The target here is a type II toxin-antitoxin system VapC family toxin from Bacillota bacterium, and the sequence shown may be only one domain of it. VapC toxins are generally ribonucleases that cut RNA.

Target: MVAVKVIDANIILRFLTNDLPEQANQAASLLQKLEEGMERAWLPDLFLTDIIWVLEGYYQQPRTQIREWITTILSLPGLEFSNKEIALTALDLYVENKIDWSDAFTASQMLAGGIKEIISFDQHFDRVKGVTRIEP

The binder is an 89-residue helical minibinder, rich in charged side chains.

Starting binder: QNWNIPYLAVRALIRSFDNPELKELAERIKDLLEERKESKSKSKKIDKEIKKALKKLQKAFEKDKKPSKKARDRFELFARQLKRFLKDN

Backbone model:
Amino acid sequence: MVAVKVIDANIILRFLTNDLPEQANQAASLLQKLEEGMERAWLPDLFLTDIIWVLEGYYQQPRTQIREWITTILSLPGLEFSNKEIALTALDLYVENKIDWSDAFTASQMLAGGIKEIISFDQHFDRVKGVTRIEP
Amino acid sequence: QNWNIPYLAVRALIRSFDNPELKELAERIKDLLEERKESKSKSKKIDKEIKKALKKLQKAFEKDKKPSKKARDRFELFARQLKRFLKDN
Repeated sequence: MVAVKVIDANIILRFLTNDLPEQANQAASLLQKLEEGMERAWLPDLFLTDIIWVLEGYYQQPRTQIREWITTILSLPGLEFSNKEIALTALDLYVENKIDWSDAFTASQMLAGGIKEIISFDQHFDRVKGVTRIEP
Repeated sequence: QNWNIPYLAVRALIRSFDNPELKELAERIKDLLEERKESKSKSKKIDKEIKKALKKLQKAFEKDKKPSKKARDRFELFARQLKRFLKDN
């Protein structure tokens, strides 16, 4: 039985961007072990948020590319995440409905949990079918 | 030009295939990607071989009438990632 470890956002960022090749190779070796089931790594929700924010803001990646990369990461058998299906739905909202990641993830959690109403001034939630925005 | 991404994707794809012919064709692409990483001087020749192998895999995949949803999703993702990697050479 393999003990689970936390995987930091910078490991995944190094792997995806390959901007420091030696560290990117080290990250790739770990992710290969996750793919093979030889390691277990937990990716916290907040670290995924950090990854997406850095990829979009600093690395200027289009949302469609971010979705493809994160989908690949989430497919790793040894990578553990709170709810991969919620994240996959959130990626679609992020790309198709052009909603910021944090809002998209929240909306996805709402849909999965049957929570229909959000108290918010942010009109972006009006873009999510199944979510009703109300103002205080 | 990040080889790690299509490489990781093809490994995931191989795991999702039940059909041994599809597995073997995808394994060929995996081996070519490994060779590509190690041989910078032959990169254009290896990329041509990868393109041929991808077409062969795609044809075989289309003939397989009942791939699982997981295998189909992984194949489509892999193909996009590999094509993007090859386009920039």

The starting design has no confident pose: the model cannot say where the binder sits on the target, so no contact can be assigned to any side chain yet. Everything said below about structure or binding comes from computation; none of it has been measured at the bench. Each candidate is compared with the reference, the best design so far, and replaces it only if it is predicted to bind better.

The first candidate carries R15H in helix 1 and R74Y in helix 4. Together they leave the design a weaker binder, by prediction, so the reference stays. Neither version has a settled pose, so contacts cannot explain the result. Both substitutions remove a long, fully charged side chain, which may matter, but the two effects cannot be separated.

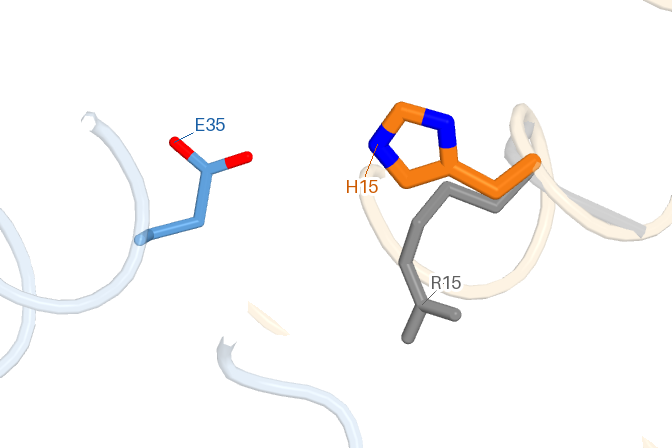
Close-up of R15H, with the old binder laid onto the new pose: old side chain gray, new one orange, target residue E35 blue. Throughout, dashed lines are the polar contacts of just the one model drawn; the description keeps to bonds found in a majority of the models.

Next comes Q81A, in helix 4. The binder bearing it is predicted to underperform the reference, which is kept. The pose is still unsettled, so the reason is a guess: alanine lacks glutamine's amide, and with it any chance of a side-chain hydrogen bond.

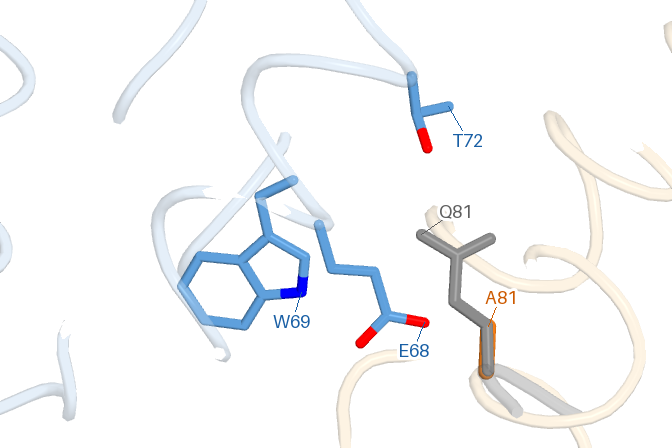
Close-up of Q81A, with target residues E68, W69 and T72.

The same position is tried again as Q81E. Binding is evaluated computationally for this substitution, which is expected to hurt it; the reference is unchanged. Glutamate nearly matches glutamine in size but replaces a neutral amide with a negative charge. With no reliable contacts to consult, the tentative inference is that the neutral amide suits this position better than either replacement.

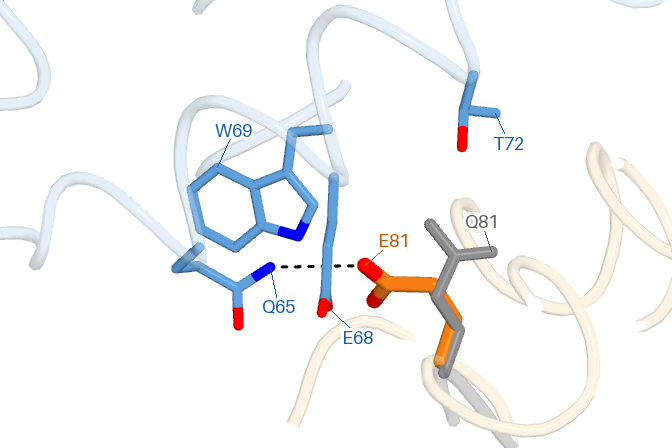
Close-up of Q81E, with target residues Q65, E68, W69 and T72.

I5Q and R15F, both in helix 1, are tested together. The pair is a predicted loss for binding, and the reference stands. One substitution puts a polar group where there was a greasy one; the other does the reverse and removes a positive charge. Either could be responsible, and the lack of a confident pose leaves the question open.

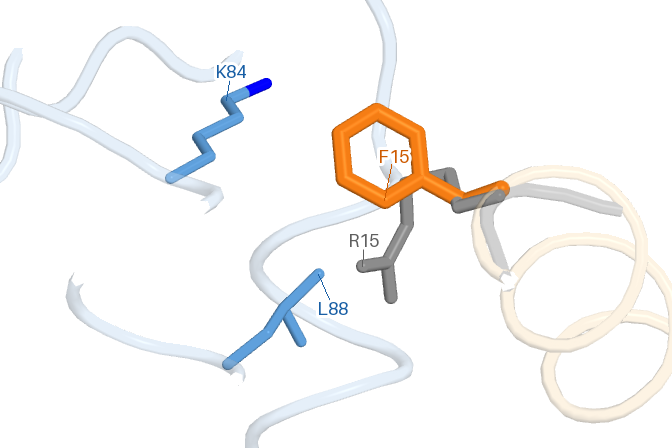
Close-up of R15F, with the old binder laid onto the new pose and target residues K84 and L88.

Y7F removes only the hydroxyl from a tyrosine in helix 1. Following this substitution, predicted binding is essentially unaltered, and the reference is retained. The ring remains, so the hydroxyl is probably not essential, though no settled contact is available to confirm that.

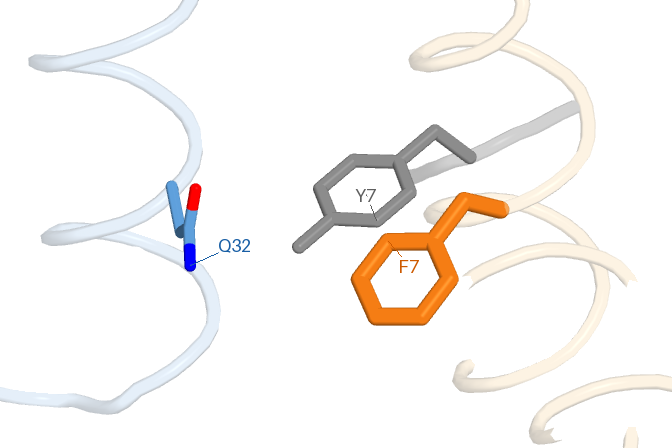
Close-up of Y7F, with target residue Q32.

K37T lies in helix 2. Following it, the binder is predicted to bind the target more strongly, and this candidate becomes the reference. The model now settles on a pose, yet T37 itself makes no steady contact with the target. The contacts therefore don't explain the gain, and any benefit may be indirect.

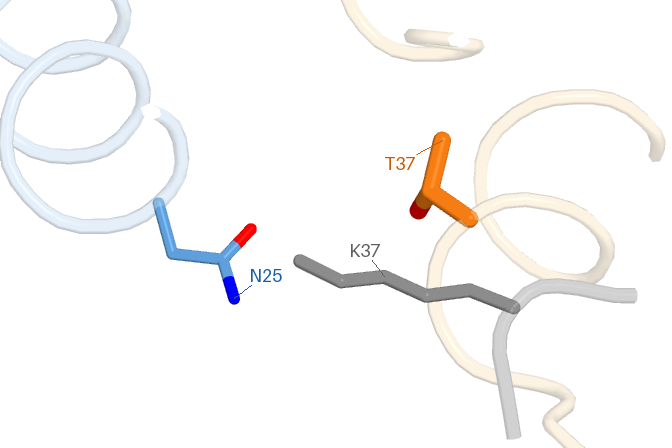
Close-up of K37T, with target residue N25.

With a pose in hand, side chains can be placed. The next candidate combines L8W in helix 1 with L77Y in helix 4, and is predicted to be a far weaker binder; the reference stays. In the reference, L8 nestles against the target's F15, L31, E35 and L76, while L77 rests on E68. With both replaced by bulky aromatics, the confident pose disappears. Excess size is a plausible cause, but which position suffers more is unknown.

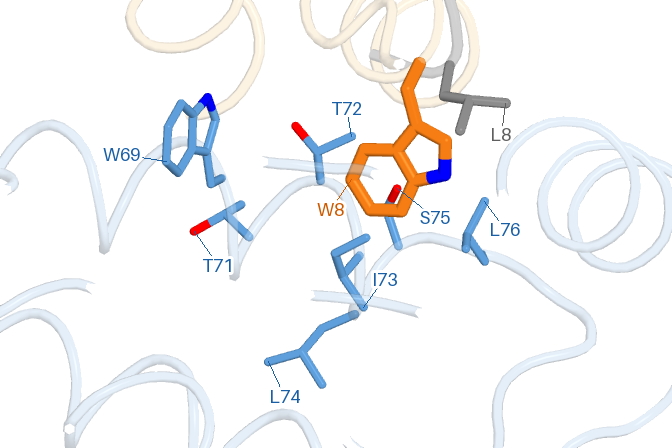
Close-up of L8W, with the variant laid onto the earlier design's pose and target residues W69, T71, T72, I73, L74, S75 and L76.

Y7I returns to the helix 1 tyrosine. The binder bearing it is predicted to underperform the reference, which is kept. Y7 makes only light contact with the target's Q32, and I7 makes no steady contact at all. Since phenylalanine was tolerated here, the flat aromatic ring seems to be the useful feature, more than greasiness alone.

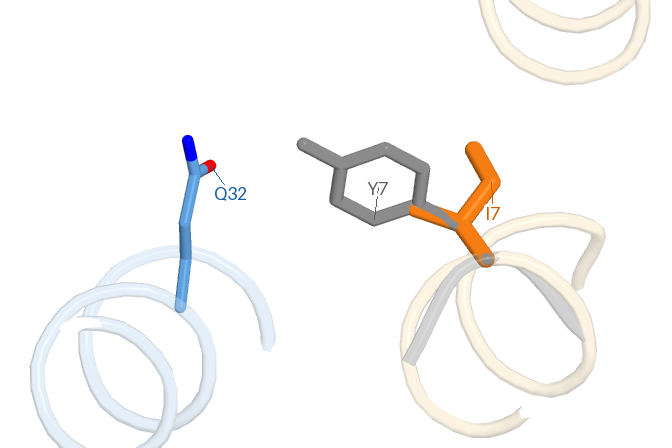
Close-up of Y7I, with target residue Q32.

L8N changes position 8 alone. Evaluated by the same modelling, it is expected to hurt binding badly, and the reference remains. L8 had been packed against F15, L31, E35 and L76 of the target; with asparagine, no confident pose survives. The likely reason is that a polar side chain is poorly suited to a largely greasy pocket.

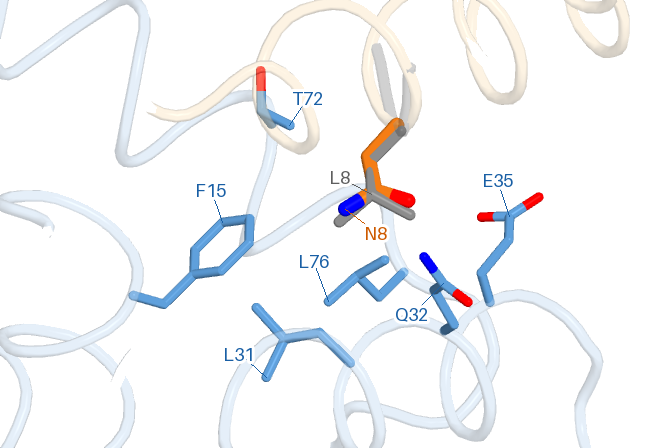
Close-up of L8N, with the variant laid onto the earlier design's pose and target residues F15, L31, Q32, E35, T72 and L76.

D73R and E76R reverse two charges in helix 4. The pair is a predicted gain for binding and becomes the reference. Neither acidic side chain had a steady partner; now R73 forms a salt bridge with the target's D92, while R76 still has no steady contact. Opposite charges attract, so R73 offers the more visible explanation, but the two were not tested apart.

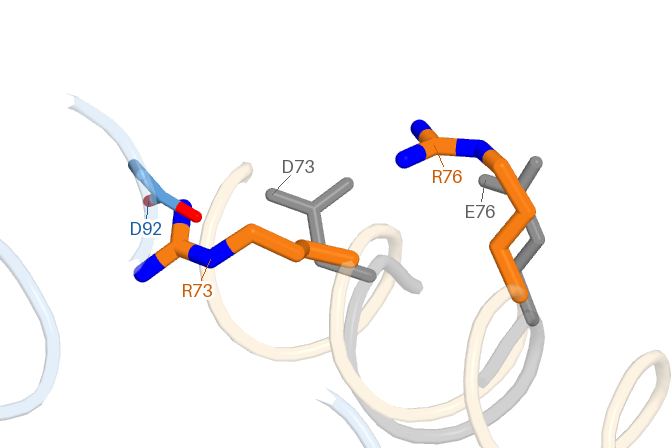
Close-up of D73R and E76R, with target residue D92.

L77A trims a helix 4 side chain. Following this substitution, binding to the target is predicted to be enhanced, and the candidate becomes the reference. L77 only grazed R67, E68 and T71, whereas A77 packs firmly on E68 and T71. Nearby, R73 adds a salt bridge with E85 and R74 a hydrogen bond to S75, although the binder's K70 and R84 lose salt bridges with E85 and E68, and R76 now lies near the like-charged R67. A smaller side chain probably fits this spot better.

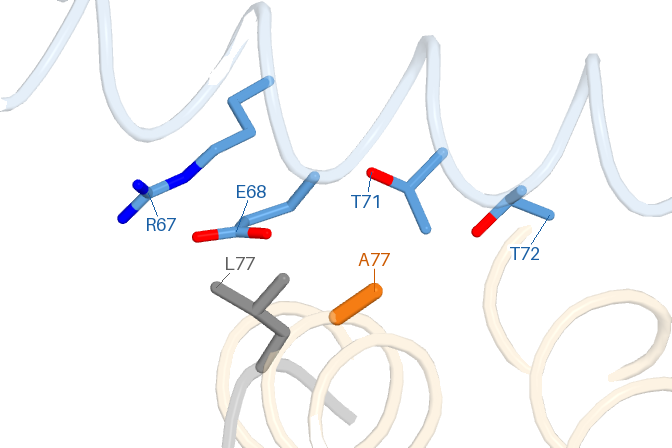
Close-up of L77A, with target residues R67, E68, T71 and T72.

Q1S, in the leading loop, is paired with R80S in helix 4. Following these substitutions, the binder is predicted to bind more strongly, and it becomes the reference. Position 1 touches the target's N18 lightly before and after. R80 had a salt bridge with E68 but also sat near the positively charged R67; S80 merely brushes E68. Elsewhere, the binder's Q81 shifts its packing from E68 to W69, R84 gains a hydrogen bond to Q61, and N2 loses its packing on F15 and N18. Relief of charge repulsion at R67 may help, but the pair cannot be split.

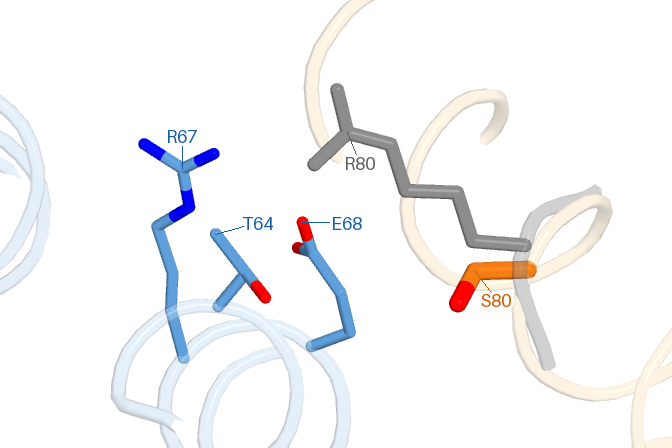
Close-up of R80S, with target residues T64, R67 and E68.

I5V and Y7L alter two greasy positions in helix 1. Together they leave a weaker binder, according to the model, and the reference stays. I5 packs on the target's F15, L16 and W69, but the shorter V5 keeps only F15. Y7 packs on Q32, and L7 has no steady contact. Lost contact surface is a reasonable explanation, with the share of each substitution unresolved.

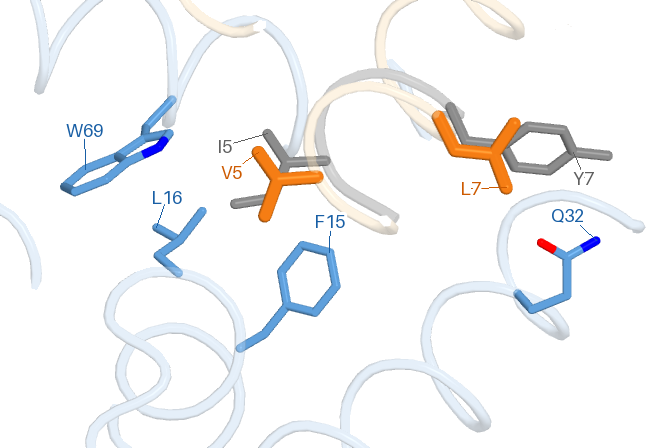
Close-up of I5V and Y7L, with target residues F15, L16, Q32 and W69.

R15L is tested alone. The binder bearing it is predicted to underperform the reference, which is retained. R15 forms a salt bridge with the target's E35, hydrogen-bonds to the backbone of S75 and packs on P77. L15 only skims E35 and P77. Leucine cannot replace the charge or the hydrogen bond, which probably accounts for the loss.

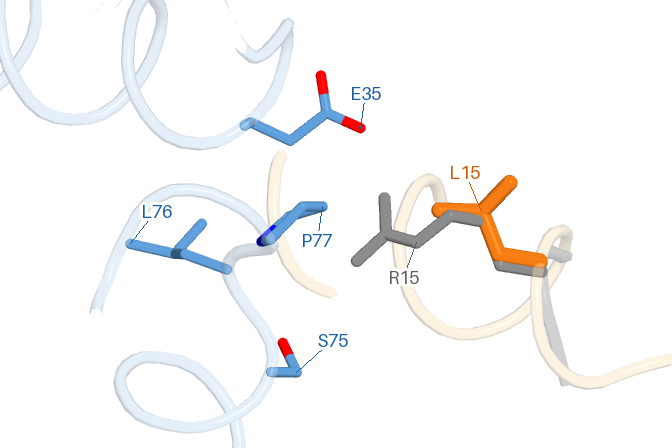
Close-up of R15L, with target residues E35, S75, L76 and P77.

N4H sits near the start of helix 1. Evaluated computationally, it is expected neither to help nor to hurt binding, so the reference is unchanged. Both side chains pack on the target's F15 and A28; only N4 also hydrogen-bonds to Q32. That bond seems dispensable while the packing is kept.

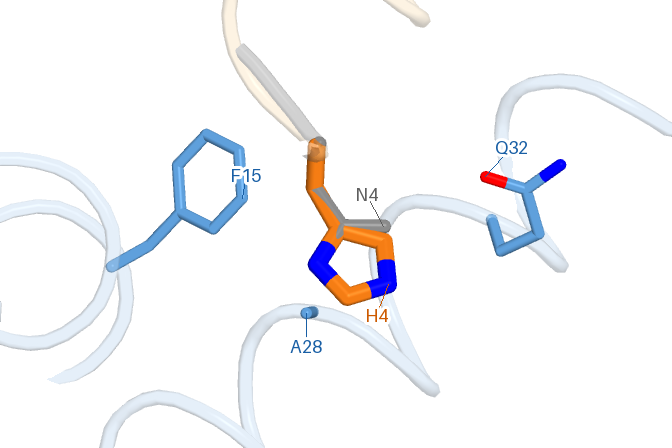
Close-up of N4H, with target residues F15, A28 and Q32.

The last candidate joins L8T in helix 1 with R73Q in helix 4. It is a large predicted loss for binding, and the reference holds. L8 fills its pocket of F15, L31, E35 and L76, while R73 bridges E85 and D92 and packs on L88. The confident pose vanishes with both changed. Lost greasy packing and lost charge pairing are both plausible causes, and cannot be separated here.

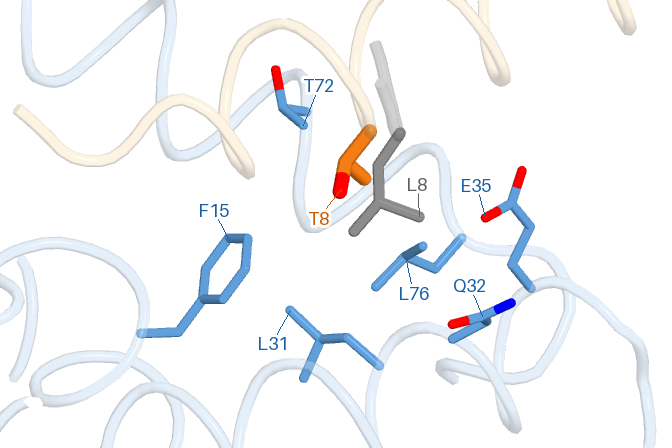
Close-up of L8T, with target residues F15, L31, Q32, E35, T72 and L76.

The best design overall is therefore the one carrying Q1S, K37T, D73R, E76R, L77A and R80S. It is predicted to bind far better than the starting design, and its modelled interface is confident.

Final binder: SNWNIPYLAVRALIRSFDNPELKELAERIKDLLEERTESKSKSKKIDKEIKKALKKLQKAFEKDKKPSKKARRRFRAFASQLKRFLKDN

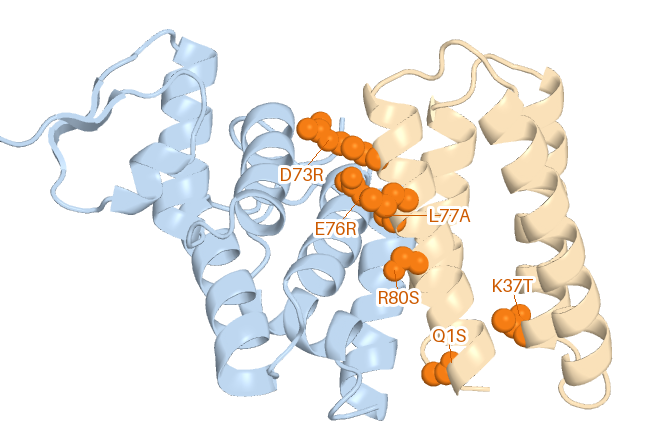
The whole final complex, with the target pale blue, the binder pale orange, and the side chains that differ from the start shown as orange spheres.

This target presents a greasy patch beside clusters of acidic side chains, and the predictions favor a binder that answers both. Helix 1 carries the greasy side. Position 8 wants leucine: asparagine alone is costly, and the candidates with tryptophan or threonine there also fail badly, though each had a second change. Position 5 appears to favor isoleucine, less certainly, since it was only varied alongside other positions. Position 7 favors an aromatic ring, and position 4 accepts asparagine or histidine.

Arginine answers the acids. At position 15 it reaches E35, and every replacement tried is predicted to be worse, leucine on its own. In helix 4, R73 pairs with E85 and D92, and R76 with E68 and D92, although their separate contributions are untested. Position 77 favors a small alanine against E68 and T71, and position 81 a neutral glutamine, which in the final model hydrogen-bonds to T72 and the backbone of E68.

What to avoid is polar side chains in the leucine pocket, acidic ones facing E85 and D92, and bulk at position 77. Positive charge near R67 deserves caution too, unless an acidic neighbor balances it, as E68 and D92 appear to do for R76.